Student: The target is a polymer-forming cytoskeletal protein from Enterobacterales, with this sequence: MKIKLGSGSVSVNGVVYEGKGKIISILNNEVIIDGVVHGKAVALPEITVIVNGHVDSLHTELGNIIINGNAGMVKTASGDVSCENVSGNVESMSGNVNCKNVYGGVKTLSGNIYKE

The starting binder is a nanobody of 122 residues: QVQLQESGGGLVQPGGSLRLSCAASGFTFDITEMSWVRQAPGEGREWVSSIILRGGKTYYDDSVKGRFTIARDNVKNTLYLLMDSLKSDDTAVYYCTTVYLDRARGRYKQVWGQGTQVTVSS

How does it sit on the target?

Tutor: It lies across a set of strands and their neighboring loops. I number each chain sequentially, without an antibody scheme. In the binder's third binding loop, CDR3, Tyr108 rests against target Asn13, Gly14, Leu44 and Thr48. Binder Leu101 meets target Leu44, binder Val99 and Gln110 meet target Ile50, and binder Arg107 forms a salt bridge with target Glu46. CDR1 and CDR2 cover target Gly14, Val16 and Glu18, while the framework reaches target Gly8, Asn52, Asn68 and Glu84. All the structures and binding outcomes here are computed estimates, and none has been measured.

Student: How does phenylalanine in place of the binder's Glu33 affect affinity?

Tutor: Predicted affinity falls sharply. Glu33, in CDR1, lies against target Val16, and with phenylalanine the binder has no reliable placement. An aromatic ring is ordinarily a reasonable partner for valine, so that contact alone doesn't explain the loss.

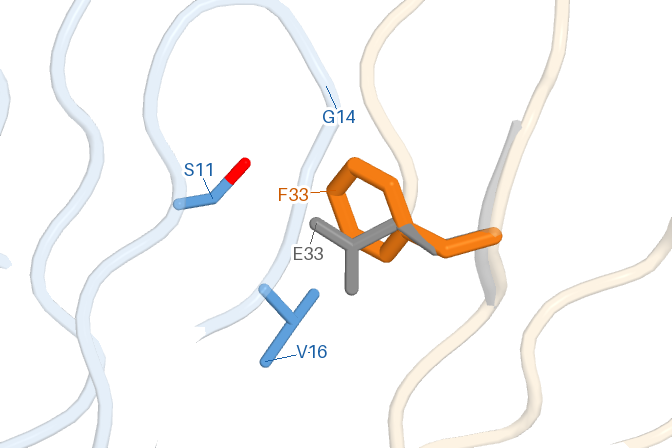
Phenylalanine in place of Glu33, overlaid on the earlier pose, with the old side chain gray, the new one orange, and target Ser11, Gly14 and Val16 blue. Here and below, any dashes link polar atoms that lie close in one sampled model; the description keeps to bonds found in a majority of the models.

Student: Does the binder do better with isoleucine in place of Leu101 and threonine in place of Tyr108?

Tutor: No, it is predicted to bind worse than the starting design, and its pose is uncertain. Both original CDR3 residues touch target Leu44. Threonine probably cannot span the surface that tyrosine covers, and isoleucine branches differently from leucine, but this candidate cannot separate the two effects.

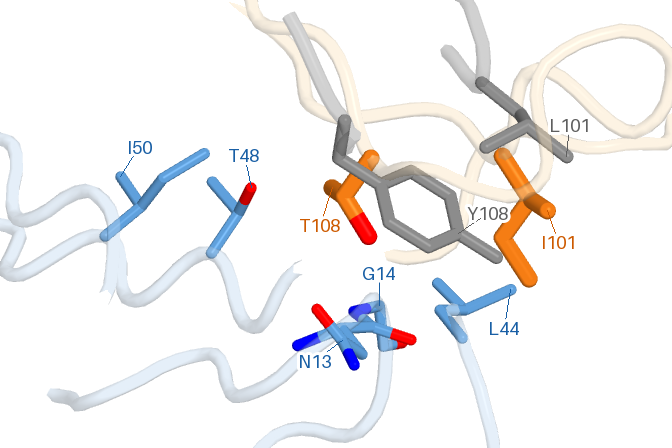
Isoleucine in place of Leu101 and threonine in place of Tyr108, near target Asn13, Gly14, Leu44 and Thr48.

Student: Would methionine in place of Glu33, with histidine in place of Tyr108, be a step backward for this binder?

Tutor: Yes, modelled binding worsens greatly, and no dependable pose emerges. The substitutions alter both the CDR1 contact with target Val16 and the broad CDR3 contact around target Leu44. Histidine's smaller, more polar ring may cover that patch poorly, though either change could be responsible.

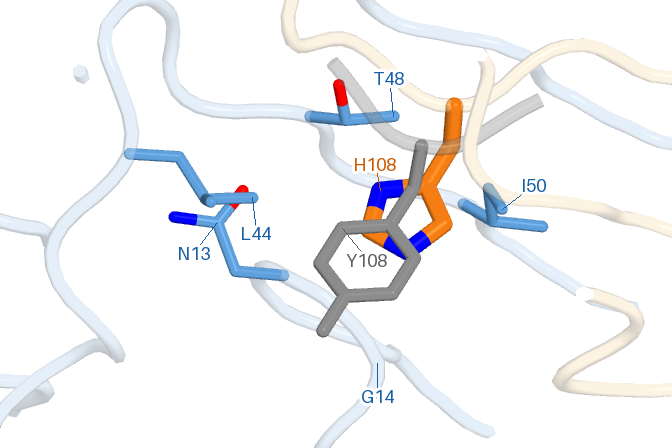
Histidine in place of Tyr108, near target Asn13, Gly14, Leu44 and Thr48.

Student: Is the binder's affinity intact with aspartate in place of Val99 and threonine in place of Tyr108?

Tutor: No, computed affinity drops steeply, and the binder cannot be placed with confidence. Aspartate brings a charge to where valine meets the nonpolar target Ile50, while threonine removes the tyrosine ring. Both are plausible costs, and their shares are unknown.

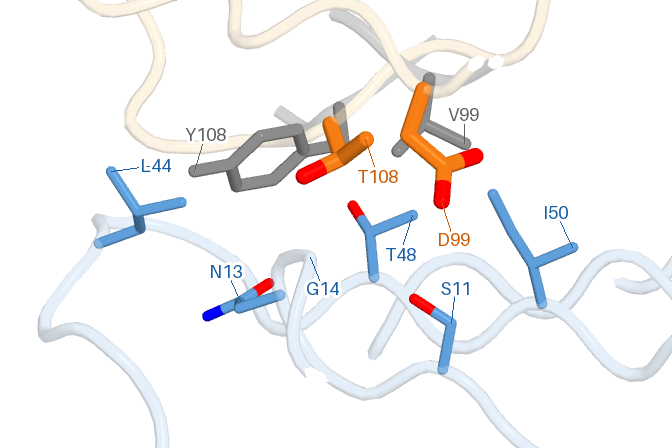
Aspartate in place of Val99 and threonine in place of Tyr108, overlaid on the earlier pose near target Gly14, Leu44, Thr48 and Ile50.

Student: What is the effect of glutamate in place of the binder's Arg54?

Tutor: There is no discernible effect on predicted affinity. Neither side chain at this CDR2 position keeps a steady contact with the target, which probably explains why even a charge reversal is tolerated. The starting design remains the best design so far.

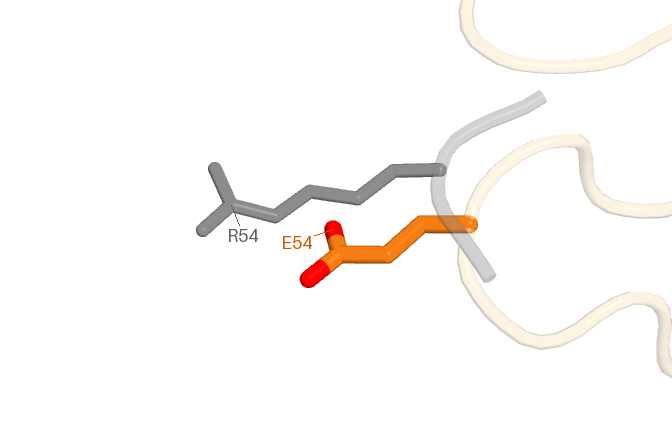
Glutamate in place of Arg54, with no target residue close enough to draw.

Student: Does threonine in place of the binder's Leu101 improve binding?

Tutor: No, it is expected to bind far worse, with no settled pose. Leu101 makes a hydrophobic contact with target Leu44. Threonine is shorter and carries a hydroxyl, so I infer that this spot needs nonpolar reach.

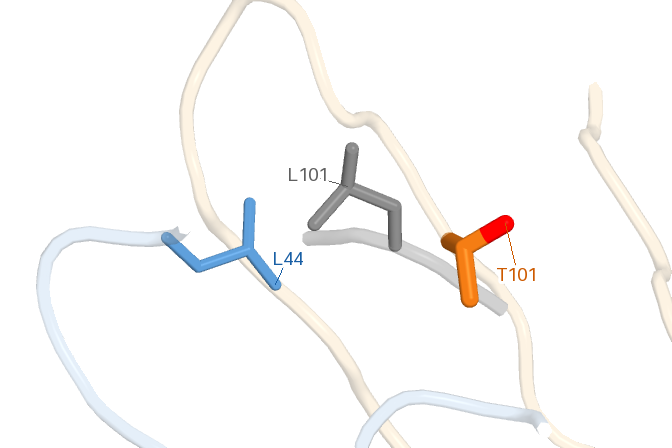
Threonine in place of Leu101, overlaid on the earlier pose beside target Leu44.

Student: Would aspartate in place of Glu33 set the binder back?

Tutor: Yes, predicted binding worsens, and the placement becomes doubtful. Aspartate keeps the charge but is one carbon shorter, so it may reach target Val16 less well. Negative charge alone does not seem to be enough here.

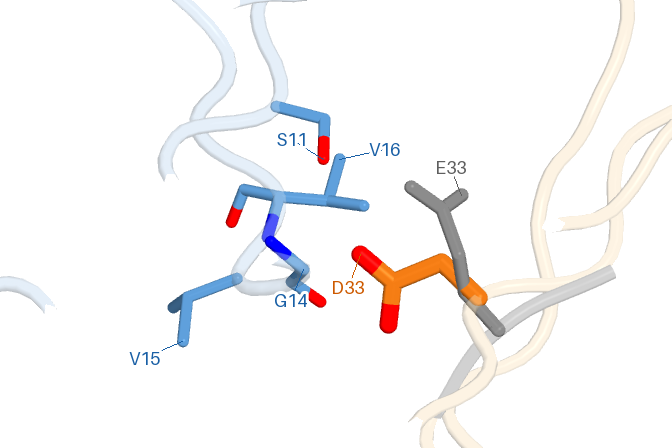
Aspartate in place of Glu33, overlaid on the earlier pose near target Ser11, Gly14, Val15 and Val16.

Student: Does leucine in place of Glu33 leave the binder's affinity intact?

Tutor: No, modelled affinity drops a long way. Leucine might seem a natural match for target Val16, but simply making this position hydrophobic does not help the starting design. Without a trustworthy pose, the cause stays unclear.

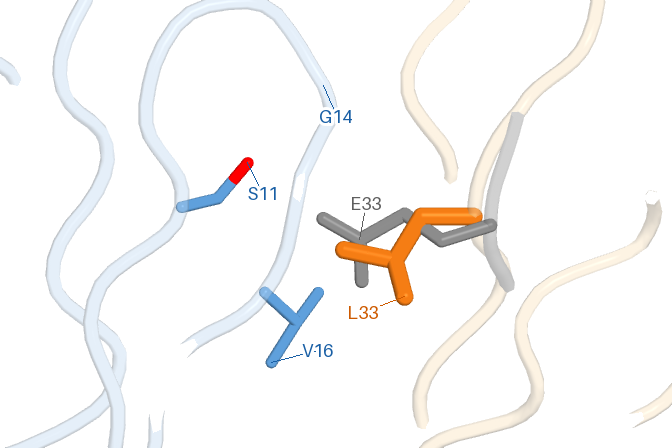
Leucine in place of Glu33, overlaid on the earlier pose near target Ser11, Gly14 and Val16.

Student: How does affinity respond to leucine in place of the binder's Val99?

Tutor: It is predicted to decrease greatly, and the binder loses its well-defined position. Leucine is nonpolar like the valine that touches target Ile50, but longer. That suggests there is little room at this point in CDR3.

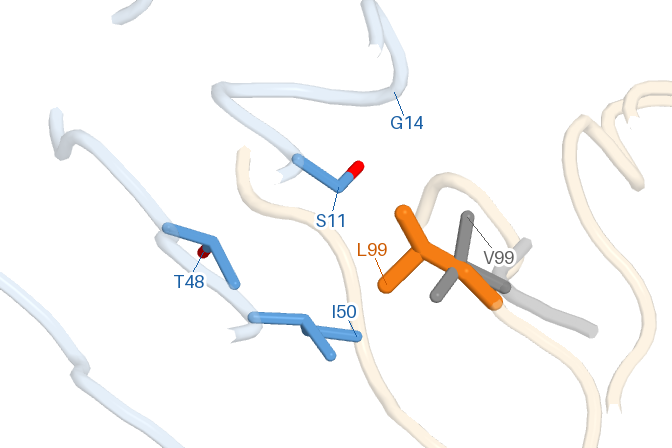
Leucine in place of Val99, near target Ser11, Gly14, Thr48 and Ile50.

Student: Does serine in place of Gly106 make the binder hold on better?

Tutor: No, computed binding stays about the same. This CDR3 glycine only grazes target Leu44, Pro45 and Glu46. Serine settles against Pro45, but the added contact is apparently too modest to matter, and the substitution is not kept.

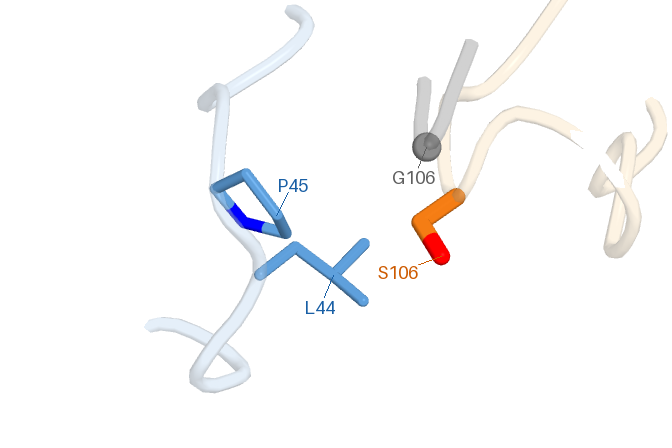
Serine in place of Gly106, beside target Leu44 and Pro45.

Student: Would serine in place of Thr32, with tyrosine in place of Ser35, be a step backward for the binder?

Tutor: Yes, a large one in predicted binding, with no convincing pose. In CDR1, Thr32 touches target Gly14 and hydrogen bonds to its backbone, while Ser35 just brushes target Asn52. Serine at 32 keeps a hydroxyl but loses a methyl, and tyrosine at 35 may crowd the interface. Neither is tested alone.

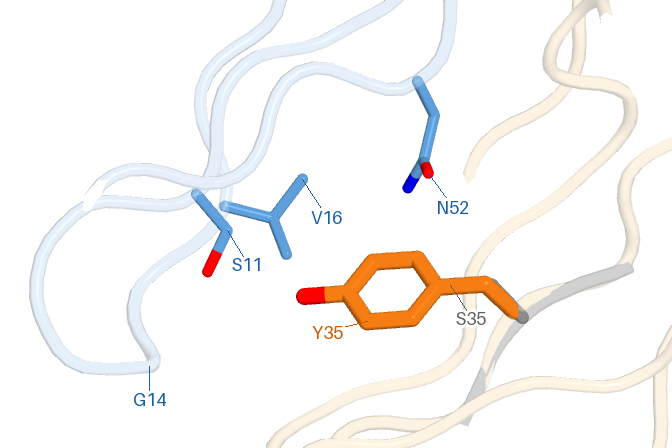
Tyrosine in place of Ser35, overlaid on the earlier pose near target Ser11, Gly14, Val16 and Asn52.

Student: Does the binder keep its affinity with leucine in place of Gln110?

Tutor: No, expected affinity falls heavily, and the pose is unreliable. This CDR3 glutamine lies against target Ile50 and hydrogen bonds to target Asn68. Leucine could offer packing, but its side chain cannot make that bond, which is a likely reason for the loss.

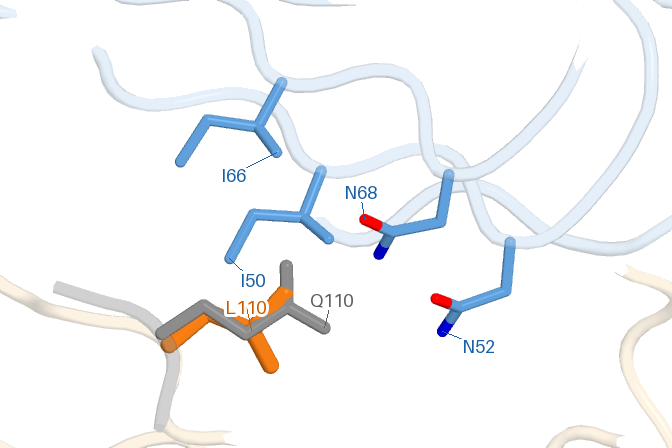
Leucine in place of Gln110, overlaid on the earlier pose near target Ile50, Asn52, Ile66 and Asn68.

Student: What do glutamate in place of Arg107 and arginine in place of Tyr108 do to the binder's affinity?

Tutor: Predicted affinity decreases sharply, leaving no clear pose. Arg107 pairs with target Glu46 and touches target Asn64, so glutamate would set like charges side by side. Arginine at 108 trades an aromatic ring for a flexible, charged chain near target Leu44. Either could be costly.

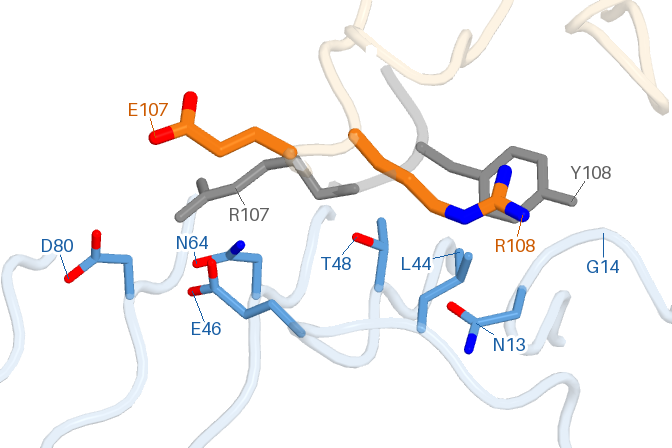
Glutamate in place of Arg107 and arginine in place of Tyr108, near target Leu44, Glu46, Thr48 and Asn64.

Student: Does serine in place of the binder's Val99 make it bind better?

Tutor: Yes, modelled binding goes up, and this candidate becomes the best design so far. Where valine rests on target Ile50, serine only skims target Ser11, Gly14 and Ile50, and binder Arg107 loses its contact with target Asn64. Those lighter contacts don't explain the gain. A small, uncharged side chain may let the loop settle more comfortably, which would fit the poor result with leucine.

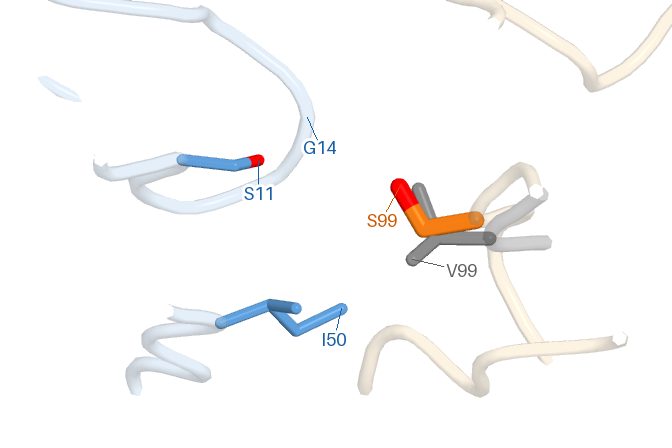
Serine in place of Val99, near target Ser11, Gly14 and Ile50.

Student: With Ser99 carried forward, would aspartate in place of Leu101 set the binder back?

Tutor: Yes, predicted binding worsens greatly, and the placement is uncertain. Aspartate puts a short, charged group where leucine meets target Leu44. Like the threonine result, this points to a need for hydrophobic contact.

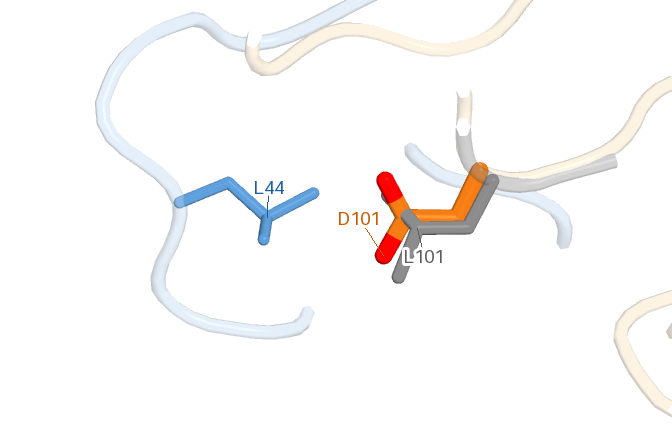
Aspartate in place of Leu101, overlaid on the earlier pose beside target Leu44.

Student: Is the binder's affinity unchanged with methionine in place of Tyr59 and leucine in place of Gly106?

Tutor: No, computed affinity actually increases, and both join Ser99 in the best design so far. In CDR2, methionine touches target Val16 and Glu18, as tyrosine does in the Ser99 design. Leucine turns glycine's glancing approach into packing against target Pro45. Meanwhile, binder Ile52 loses its packing against target Val16, as does binder Arg107 against target Glu46. Covering the nonpolar proline ring may help, as may methionine's flexibility, but neither substitution can take the credit alone.

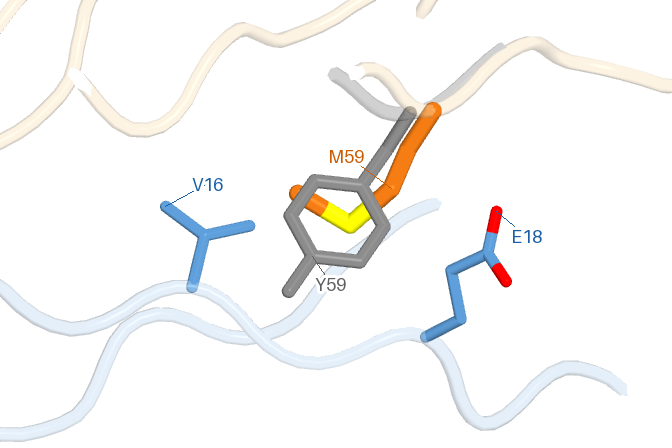
Methionine in place of Tyr59, beside target Val16 and Glu18.

Student: In this design, what is the effect of phenylalanine in place of the binder's Glu33?

Tutor: Predicted affinity increases, and the substitution is kept. Glutamate touches only target Val16, whereas the broad ring also lies over the small target residues Ser11 and Gly14. Binder Ser50, Met59 and Trp112 gain contacts with target Val16, Tyr17 and Asn52 respectively, while binder Gln110 leaves target Ile50. The same substitution fares very badly in the starting design, so its value depends on the other changes. Perhaps the smaller Ser99, which also borders target Ser11 and Gly14, makes room for the ring, but no candidate isolates that pairing.

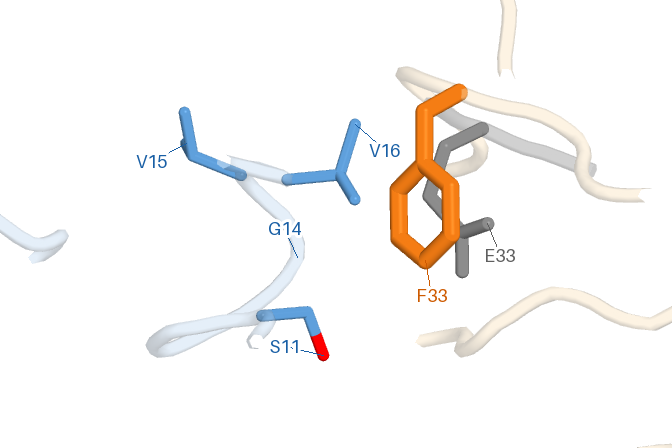
Phenylalanine in place of Glu33, near target Ser11, Gly14, Val15 and Val16.

Student: Which design is best overall?

Tutor: The one carrying Phe33, Met59, Ser99 and Leu106. It is predicted to bind far better than the start, with a confidently modelled interface. Its sequence is: QVQLQESGGGLVQPGGSLRLSCAASGFTFDITFMSWVRQAPGEGREWVSSIILRGGKTMYDDSVKGRFTIARDNVKNTLYLLMDSLKSDDTAVYYCTTSYLDRARLRYKQVWGQGTQVTVSS

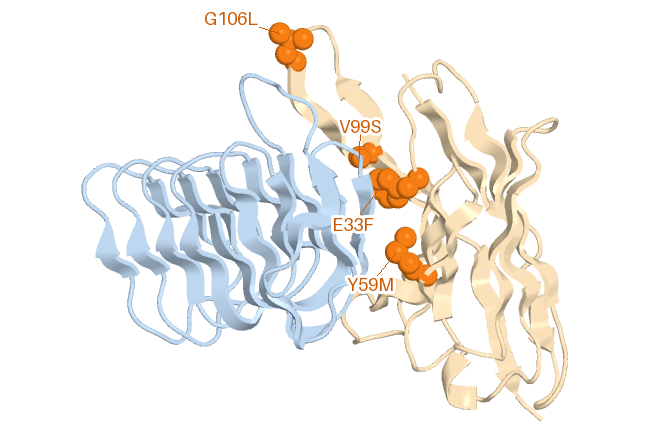
The whole final complex, with the target pale blue, the binder pale orange, and the side chains that differ from the start as orange spheres.

Student: So what does this target want from a binder?

Tutor: The predictions favor hydrophobic cover alongside specific polar contacts. In CDR3, that means leucine at 101 against target Leu44, and glutamine at 110 hydrogen bonding to target Asn68. The best design also keeps Arg107 paired with target Glu46, and Tyr108 spread over target Asn13, Gly14, Leu44 and Thr48, though neither binder residue is varied alone. The binder's Thr32 bonds to the backbone of target Gly14. In its framework, Val37, Trp47 and Trp112 gather around target Asn52, Arg45 bonds to target Asn68, and Asp62 pairs with target Lys20.

They also favor a small, neutral serine at binder position 99, methionine at 59 together with leucine at 106, and, with those present, an aromatic ring at 33 over target Ser11, Gly14 and Val16. They disfavor short polar or charged side chains at 101, extra bulk at 99, leucine at 110, and large hydrophobic residues at 33 in the otherwise unchanged starting design.